# Mutating a minibinder against bacterial 3-hydroxyacyl-[acyl-carrier-protein] dehydratase

Target sequence: MLVQKEDIINYIPQRPPMVMIDKVIVAEDKIMRTGLHIEPTNVFVENGRFMPPGLMENIAQTAAARVGFIAKQKNEPVPLGFIGAVKDLEIIQLPEAGTDIETEIHITHEVFNATVVHGRVFQNNILMAQCEMKIFVPTNKN

Starting binder: RIRFDFSDDILDELVKAFAERLIRNPEKRDQLYPEVSDEQKDALKSGDLEAVAEVVQYFFKYF

Backbone model:
Amino acid sequence: MLVQKEDIINYIPQRPPMVMIDKVIVAEDKIMRTGLHIEPTNVFVENGRFMPPGLMENIAQTAAARVGFIAKQKNEPVPLGFIGAVKDLEIIQLPEAGTDIETEIHITHEVFNATVVHGRVFQNNILMAQCEMKIFVPTNKN
Amino acid sequence: RIRFDFSDDILDELVKAFAERLIRNPEKRDQLYPEVSDEQKDALKSGDLEAVAEVVQYFFKYF
């Protein structure tokens, strides 16, 4: 099951111009994979390159999409959450505007309202960047 | 209970980097206006790094 560009806003709380994923490719218990076409006008593009804050947000929104996908399967509202930490960010190469990236996260730990993921960003199956990220999602919505 | 030991330094540095970019590039800054309050818009326009970074932090930390 894939989430297409037209429907992506139903799975994440972010809205334009801060939407940094535009499809869901893989959705499994511990793995999420998303895609993004990087428009030259994207708010994080500078000199034709998708800058590090954009890569961070792309990984975070892949994690948010997992949370939203799970919520939809349970027929629950998409929750709000936040980034708690970004660790070991490695940027091998900044993706070019006008290209597609795919981002895969692996869940490494889930304890109460905290989720730790390892995220990797690819262009044409070439690793561009990776990090560990800690995400908080309230267990009791309000 | 397991506690995760992550550094917040790179998150804050990414926030600051984007804030600095917005200060230097009003065209990118102005893209954010539809999604922010009047107070946040004033902060973005102020040219004060700390104030701009607080708005950026909102976008990165609360989704």
């Amino acid at each position: 099951m894939l989430v297409q560009k037209e429907d992506i806003i139903n799975y994440i709380p972010q809205r334009p111009p801060m939407v940094m994923i535009d499809k869901v490719i893989v959705a499994e218990d511990k793995i999420m994979r998303t895609g993004l076409h990087i428009e030259p006008t994207n708010v994080f593009v500078e000199n034709g390159r998708f800058m590090p804050p954009g890569l961070m947000e792309n990984i975070a929104q892949t994690a948010a999409a997992r949370v939203g996908f799970i919520a939809k399967q349970k027929n629950e509202p998409v929750p709000l959450g936040f980034i708690g930490a970004v660790k070991d960010l490695e940027i091998i190469q900044l993706p070019e505007a006008g290209t597609d990236i795919e981002t895969e996260i692996h869940i490494t730990h889930e304890v109460f309202n905290a989720t730790v993921v390892h995220g990797r960003v690819f262009q044409n199956n070439i690793l561009m960047a990776q990090c560990e990220m800690k995400i908080f999602v309230p267990t009791n919505k309000n | 209970r397991i506690r995760f030991d992550f550094s917040d330094d790179i998150l804050d540095e990414l926030v600051k980097a984007f804030a600095e970019r917005l200060i230097r590039n009003p065209e990118k800054r102005d893209q954010l206006y539809p999604e922010v309050s009047d107070e946040q818009k004033d902060a973005l326009k102020s040219g004060d790094l700390e104030a701009v970074a607080e708005v950026v932090q909102y976008f990165f930390k609360y989704f």

All structures and binding effects described here are computed predictions rather than laboratory measurements.

## Leu11 to Phe, Phe59 to Leu, Phe60 to Leu, Tyr62 to Pro

Problem: Tighter or looser binding after these binder mutations?

Solution: Tighter, as predicted by the model. Phe11 keeps the hydrophobic contacts with target Met56, Ile83 and Val86, while Leu59 only grazes target Met18. Leu60 trades target Met18 and Pro53 for Glu57, and Pro62's backbone gains a hydrogen bond to target Gln14. No single mutation can take the credit. This variant becomes the parent sequence.

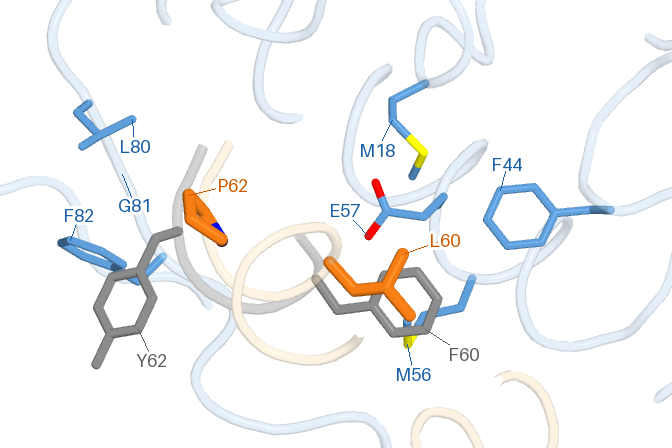
Phe60 to Leu and Tyr62 to Pro, old side chains gray and new orange, with target residues including Phe44, Met56 and Phe82 in blue. These views use one predicted model apiece and draw its polar contacts as dashes; some don't hold up in repeat predictions, and the text doesn't count them.

## Arg1 to Ile, Phe6 to Tyr, Leu14 to Gln, Gln31 to Arg

Problem: Does this variant hold the target more tightly?

Solution: Seemingly not; its predicted grip loosens drastically, leaving no reliable binding arrangement. Leu14 lies against target Pro52, Met56 and Leu89, a greasy patch that probably disfavors polar glutamine, though the other mutations may contribute.

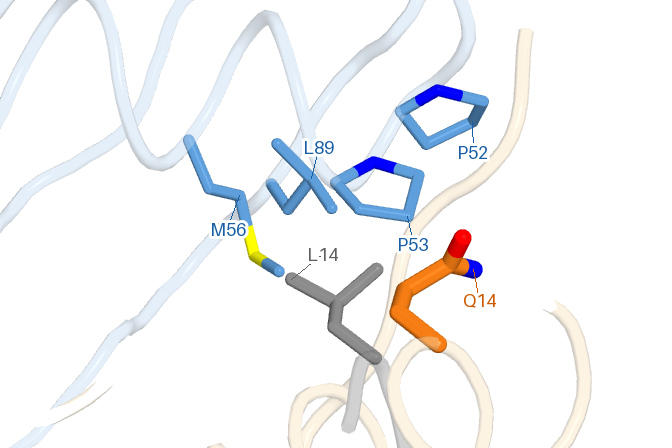
Leu14 to Gln beside target Pro52, Met56 and Leu89.

## Phe4 to Val, Asp9 to Trp, Leu14 to Tyr, Lys28 to Val

Problem: Do these mutations compromise recognition of the target?

Solution: Yes, predicted recognition suffers severely, and the binder cannot be placed reliably. Tyrosine may crowd Leu14's site, and replacing Asp9 and Lys28 removes side chains that hydrogen-bond to the target's backbone. These effects cannot be separated.

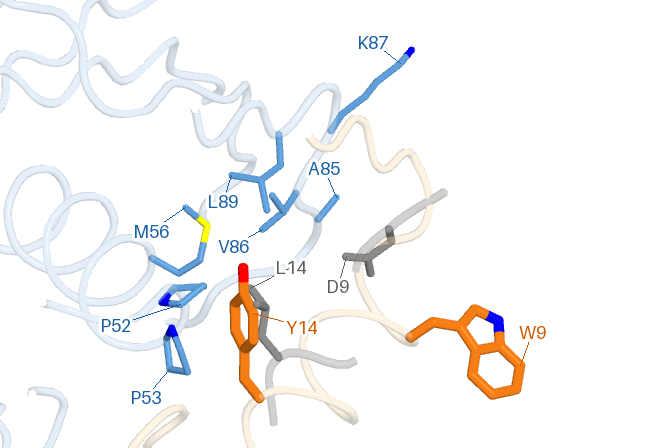
Leu14 to Tyr and Asp9 to Trp near target Pro52, Met56 and Val86.

## Glu35 to Leu

Problem: Would ordering Glu35 to Leu give me a better binder?

Solution: Yes, a better binder is expected. Glutamate only skims the target's Arg15 to Met18 loop, whereas leucine settles against its Arg15, Pro16 and Pro17. The proline rings probably suit a nonpolar partner. Leu35 joins the parent sequence.

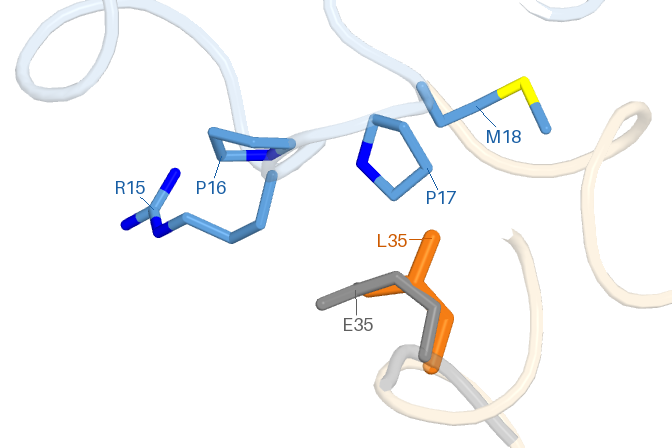
Glu35 to Leu beside target Arg15, Pro16 and Pro17.

## Leu14 to Ala, Leu60 to Phe

Problem: Is this variant better, worse or equivalent?

Solution: Much worse in the model, with no dependable complex. Phe60 is accommodated in the starting binder, so suspicion falls on Ala14, probably too short to fill the space against target Pro52, Met56 and Leu89.

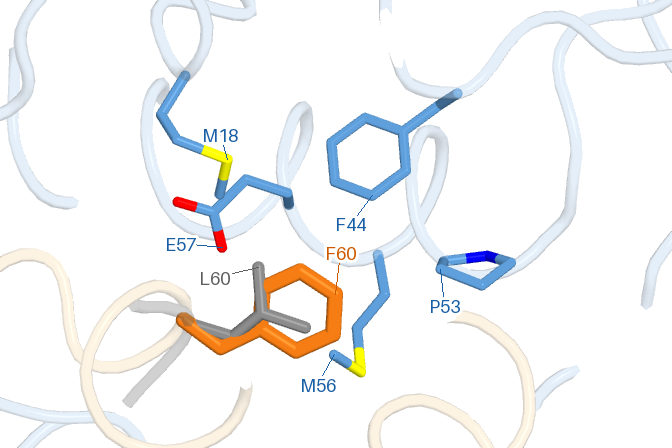
Leu60 to Phe near target Phe44, Met56 and Glu57.

## Phe63 to Val

Problem: Does Phe63 to Val compromise binding relative to the parent sequence?

Solution: No, it is a predicted improvement. Valine keeps the backbone hydrogen bond with target Gly81 and exchanges target Ala64 for Ala60 and Ile83. Its compact, branched shape may fit better beside this strand. Val63 is carried forward.

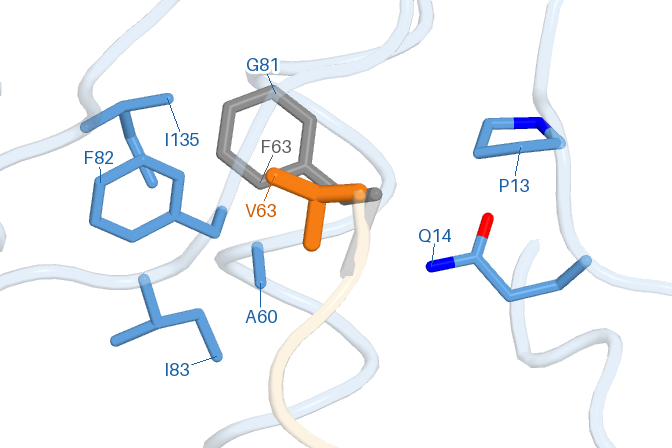
Phe63 to Val near target Ala60, Gly81 and Ile83.

## Glu54 to Ala

Problem: Tighter or looser binding after Glu54 to Ala?

Solution: Neither, really, by prediction. Neither side chain makes a lasting contact with the target, which probably explains the indifference. The parent sequence keeps Glu54.

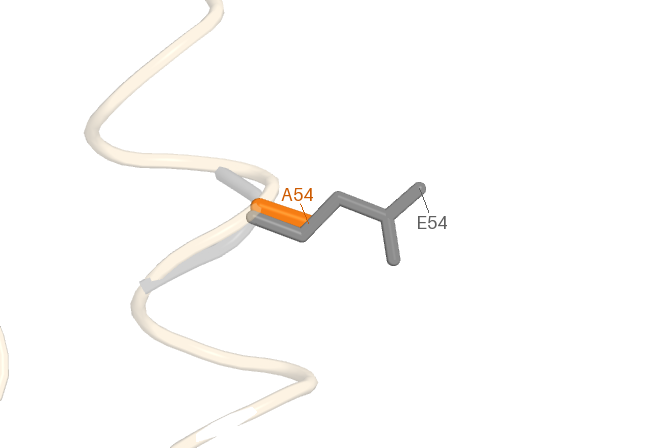
Glu54 to Ala, with no target residue close enough to draw.

## Ile2 to Tyr

Problem: Does the Ile2 to Tyr variant hold on more tightly?

Solution: Seemingly not; its modelled grip stays similar. A backbone hydrogen bond with target Ile91 gives way to a glancing contact, suggesting that this terminal bond is dispensable. Ile2 stays.

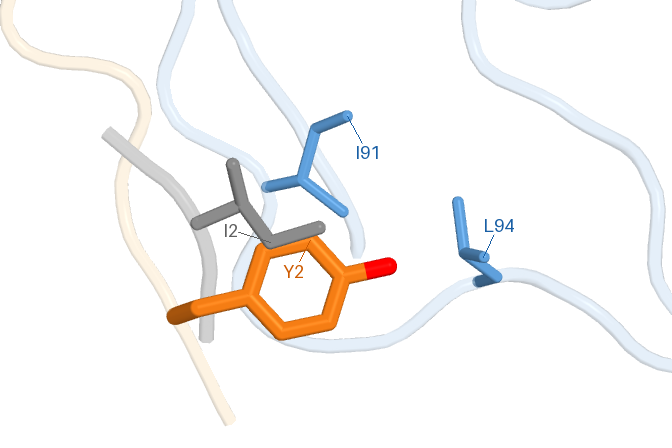
Ile2 to Tyr near target Ile91 and Leu94.

## Lys61 to Tyr

Problem: Does Lys61 to Tyr compromise recognition?

Solution: Yes, predicted recognition is badly compromised. Backbone pairing with target Ile83 survives, but the side-chain hydrogen bond to it disappears. Binder Asp9 and Ile10 also lose their hydrogen bonds to target Val86, so the bulky ring may shift the binder along the strand.

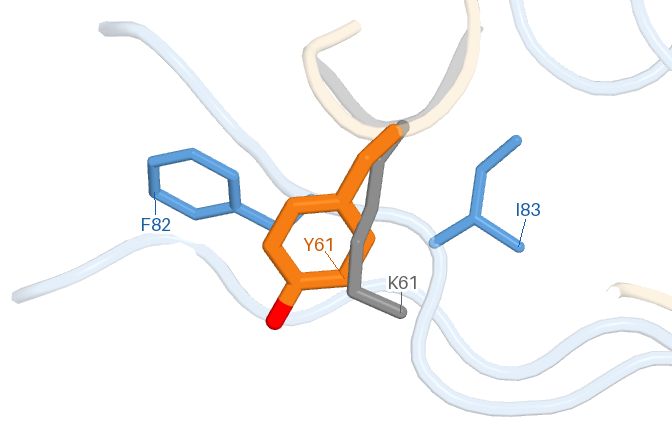
Lys61 to Tyr beside target Phe82 and Ile83.

## Arg3 to Lys, Asp9 to Ser, Leu60 to Met, Lys61 to Gln

Problem: Would ordering this variant give me a better binder?

Solution: No, an equivalent one is predicted. Met60 still touches target Phe44 and Glu57, and Gln61 preserves lysine's hydrogen bonding to target Ile83. Ser9 and Ile10 lack the bonds to target Val86, so losing those is not necessarily costly. The parent sequence stands.

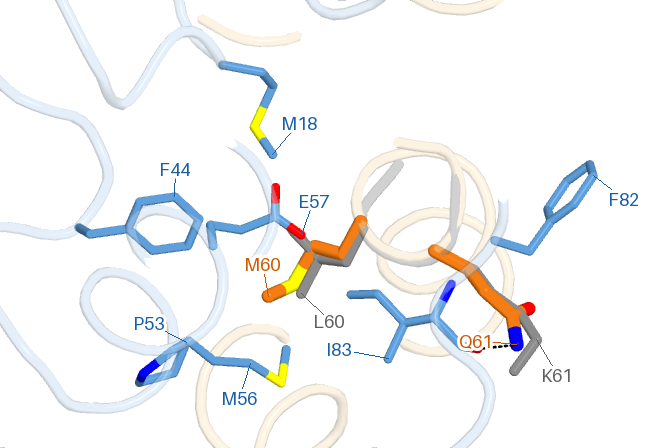
Leu60 to Met and Lys61 to Gln near target Phe44, Glu57 and Ile83.

## Asp9 to Gln, Lys28 to Tyr, Leu60 to Arg, Lys61 to Tyr

Problem: Is this combination better, worse or equivalent?

Solution: Far worse by prediction, with no trustworthy placement. Tyr61 is already damaging alone, and Arg60 may add to the harm by bringing charge among target Met18, Phe44 and Met56.

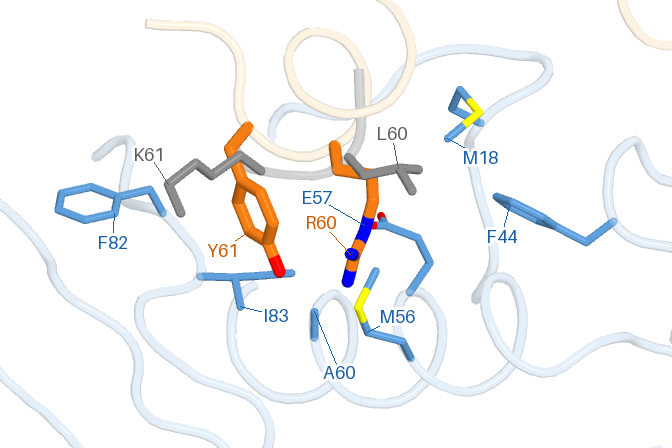
Leu60 to Arg and Lys61 to Tyr, overlaid on the parent's pose, near target Phe44, Met56 and Phe82.

## Asp8 to Glu, Leu14 to Arg

Problem: Does this pair compromise binding relative to the parent sequence?

Solution: Yes, predicted binding falls sharply, and no convincing complex forms. Asp8 is peripheral and its replacement conservative, so the likelier cause is charged Arg14 facing nonpolar target Pro52, Pro53 and Met56.

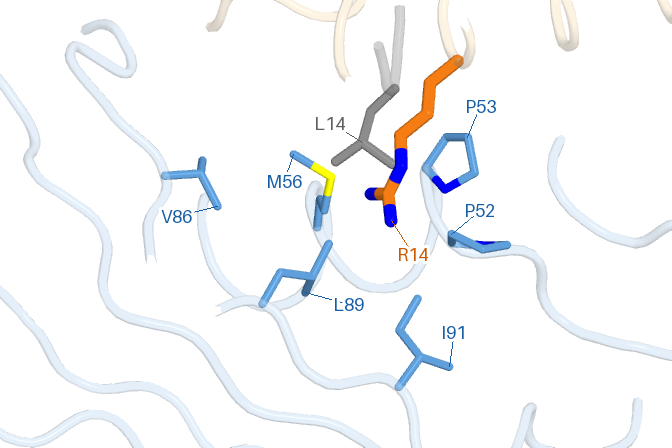
Leu14 to Arg near target Pro52, Pro53 and Met56.

## Leu35 to Met, Lys61 to Trp

Problem: Tighter or looser binding after these mutations?

Solution: Much looser in the model. Met35 swaps target Arg15 for Met18, Trp61 loses all hydrogen bonding to target Ile83, and binder Leu60 leaves target Met18 and Phe44. Another ring at position 61 is the likelier cause, though it is not isolated.

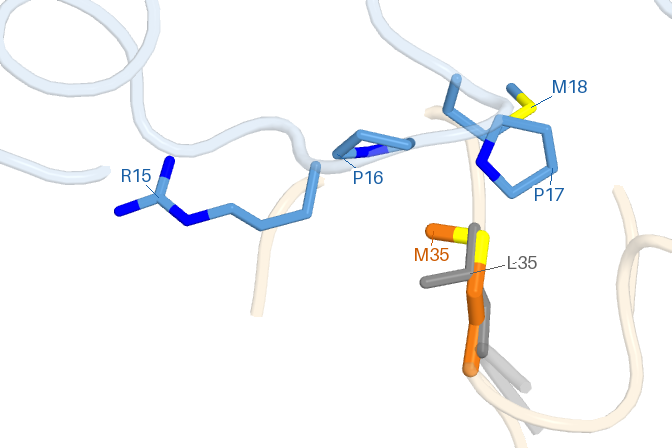
Leu35 to Met beside target Arg15, Pro17 and Met18.

## Phe11 to Val

Problem: Does the Phe11 to Val variant hold on more tightly?

Solution: Seemingly not; its computed grip loosens greatly. Valine touches target Ala85 and Val86 but no longer Met56 or Ile83, and binder Asp9 and Ile10 lose their hydrogen bonds. This site apparently needs a longer hydrophobic side chain.

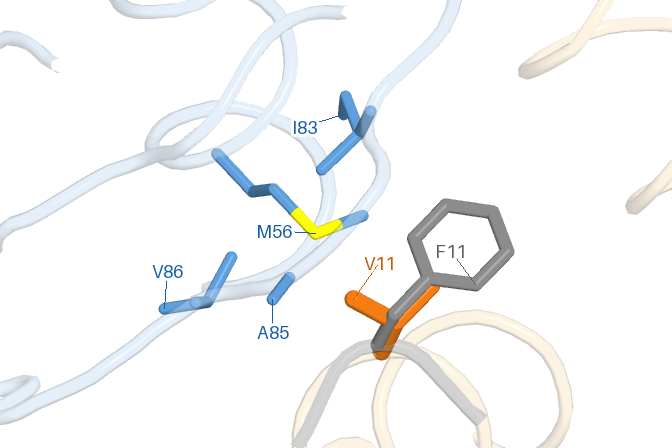
Phe11 to Val near target Met56, Ile83 and Val86.

## Phe4 to Ile

Problem: Does Phe4 to Ile compromise recognition?

Solution: No, predicted recognition is essentially unaffected. Backbone pairing moves from target Leu89 to Ile91, and binder Phe6 pairs with target Asp88, suggesting an adaptable segment. Phe4 is retained.

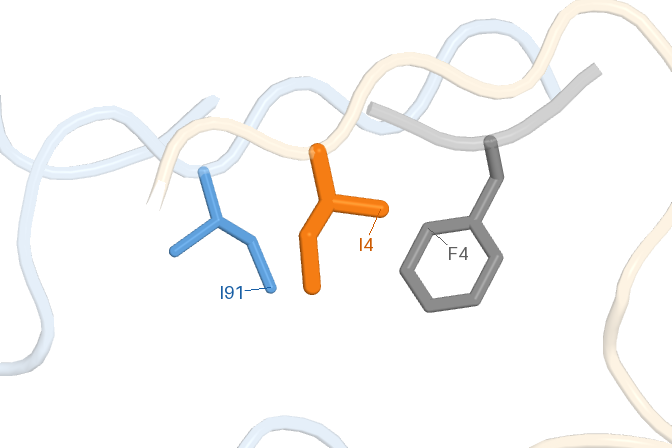
Phe4 to Ile beside target Ile91, with the old binder overlaid on the new pose.

## Lys28 to Leu

Problem: Would ordering Lys28 to Leu give me a better binder?

Solution: No, an equivalent one is expected. Leucine still touches target Val43 but drops the hydrogen bonds to target Thr41 and Asn42, and binder Arg21 loses its salt bridge. The contacts do not explain why this costs so little. Lys28 stays.

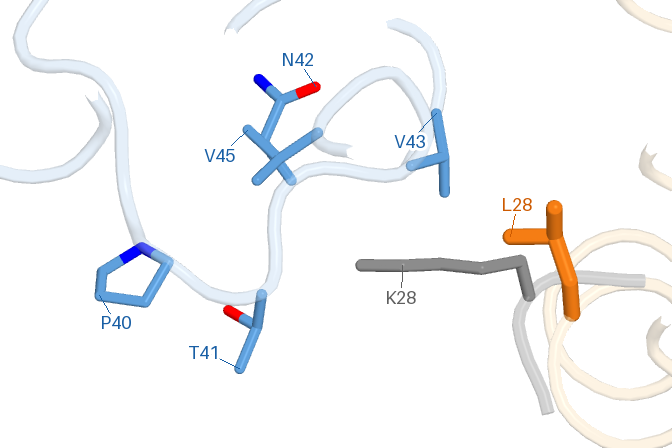
Lys28 to Leu near target Thr41, Asn42 and Val43.

## Arg21 to Leu, Gln31 to Met

Problem: Is this pair better, worse or equivalent?

Solution: Better, by prediction. Leu21 gives up the salt bridge to target Glu46 but adds contacts with target Phe44 and Met51, while binder Asn25 hydrogen-bonds to that glutamate. Met31 leaves target Thr41 and Val43 for Pro17. Added nonpolar contact may explain their joint gain, and both enter the parent sequence.

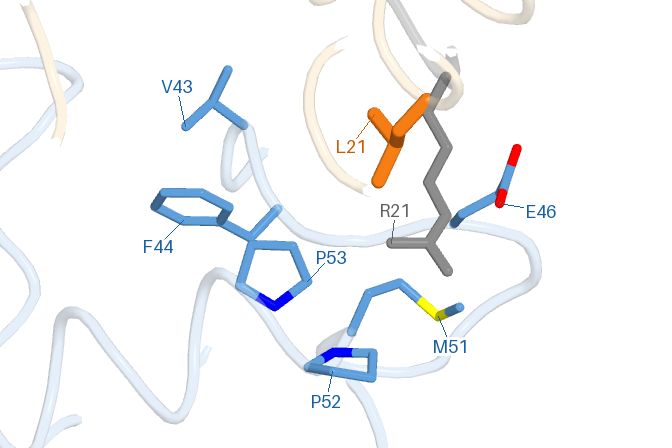
Arg21 to Leu near target Phe44, Glu46 and Met51.

## Arg1 to Ser, Lys61 to Glu

Problem: Do these mutations compromise binding relative to the parent sequence?

Solution: No, predicted binding matches it. Ser1 rests against target Ile92, which arginine only brushes. Glu61 keeps backbone pairing with target Ile83 without the side-chain bond, suggesting that neither that bond nor positive charge is essential. Neither mutation is kept.

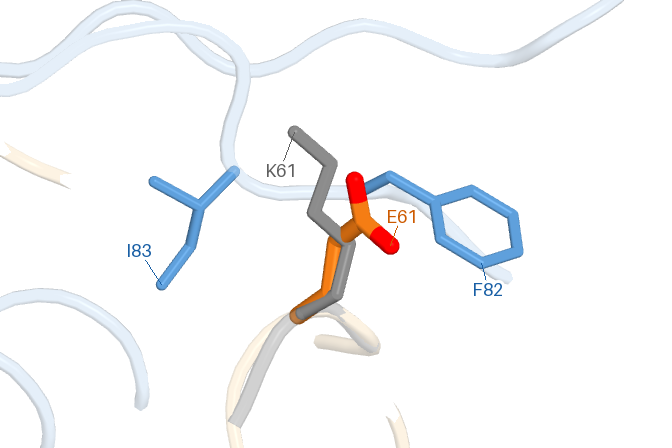
Lys61 to Glu beside target Phe82 and Ile83.

## What does this target want from a binder?

The best design, predicted to bind far better than the start, is: RIRFDFSDDIFDELVKAFAELLIRNPEKRDMLYPLVSDEQKDALKSGDLEAVAEVVQYLLKPV

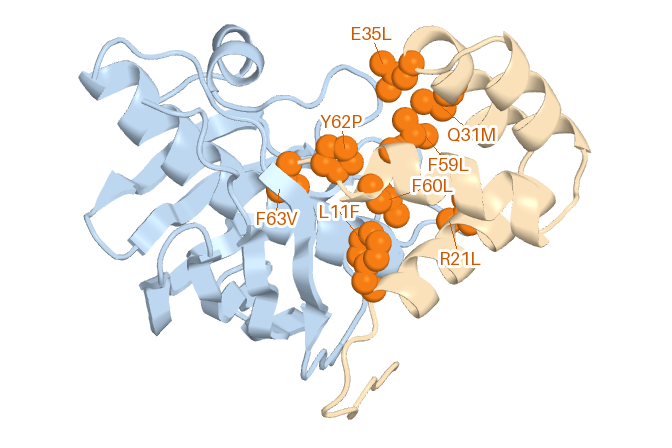
The final complex, with the target pale blue, the binder pale orange and side chains changed from the start as orange spheres.

The predictions favor a hydrophobic core, with binder Phe11, Leu14 and Leu60 around target Met56. Position 11 appears to need more reach than valine offers. Leucine looks best at 14, since every variant replacing it fares far worse, although each carries other mutations.

Around this core, they favor nonpolar side chains: Leu35 by target Pro17, compact Val63 by target Ala60 and Ile83, and Leu21 together with Met31. Binder positions 61 and 63 pair backbone to backbone with target Ile83 and Gly81, and position 61 accepts flexible, polar lysine, glutamine or glutamate. Binder positions 2, 4, 28 and 54 each tolerate a lone mutation.

The predictions argue against aromatic rings at 61, a short side chain at 11, and probably tiny, polar, charged or bulky replacements at 14.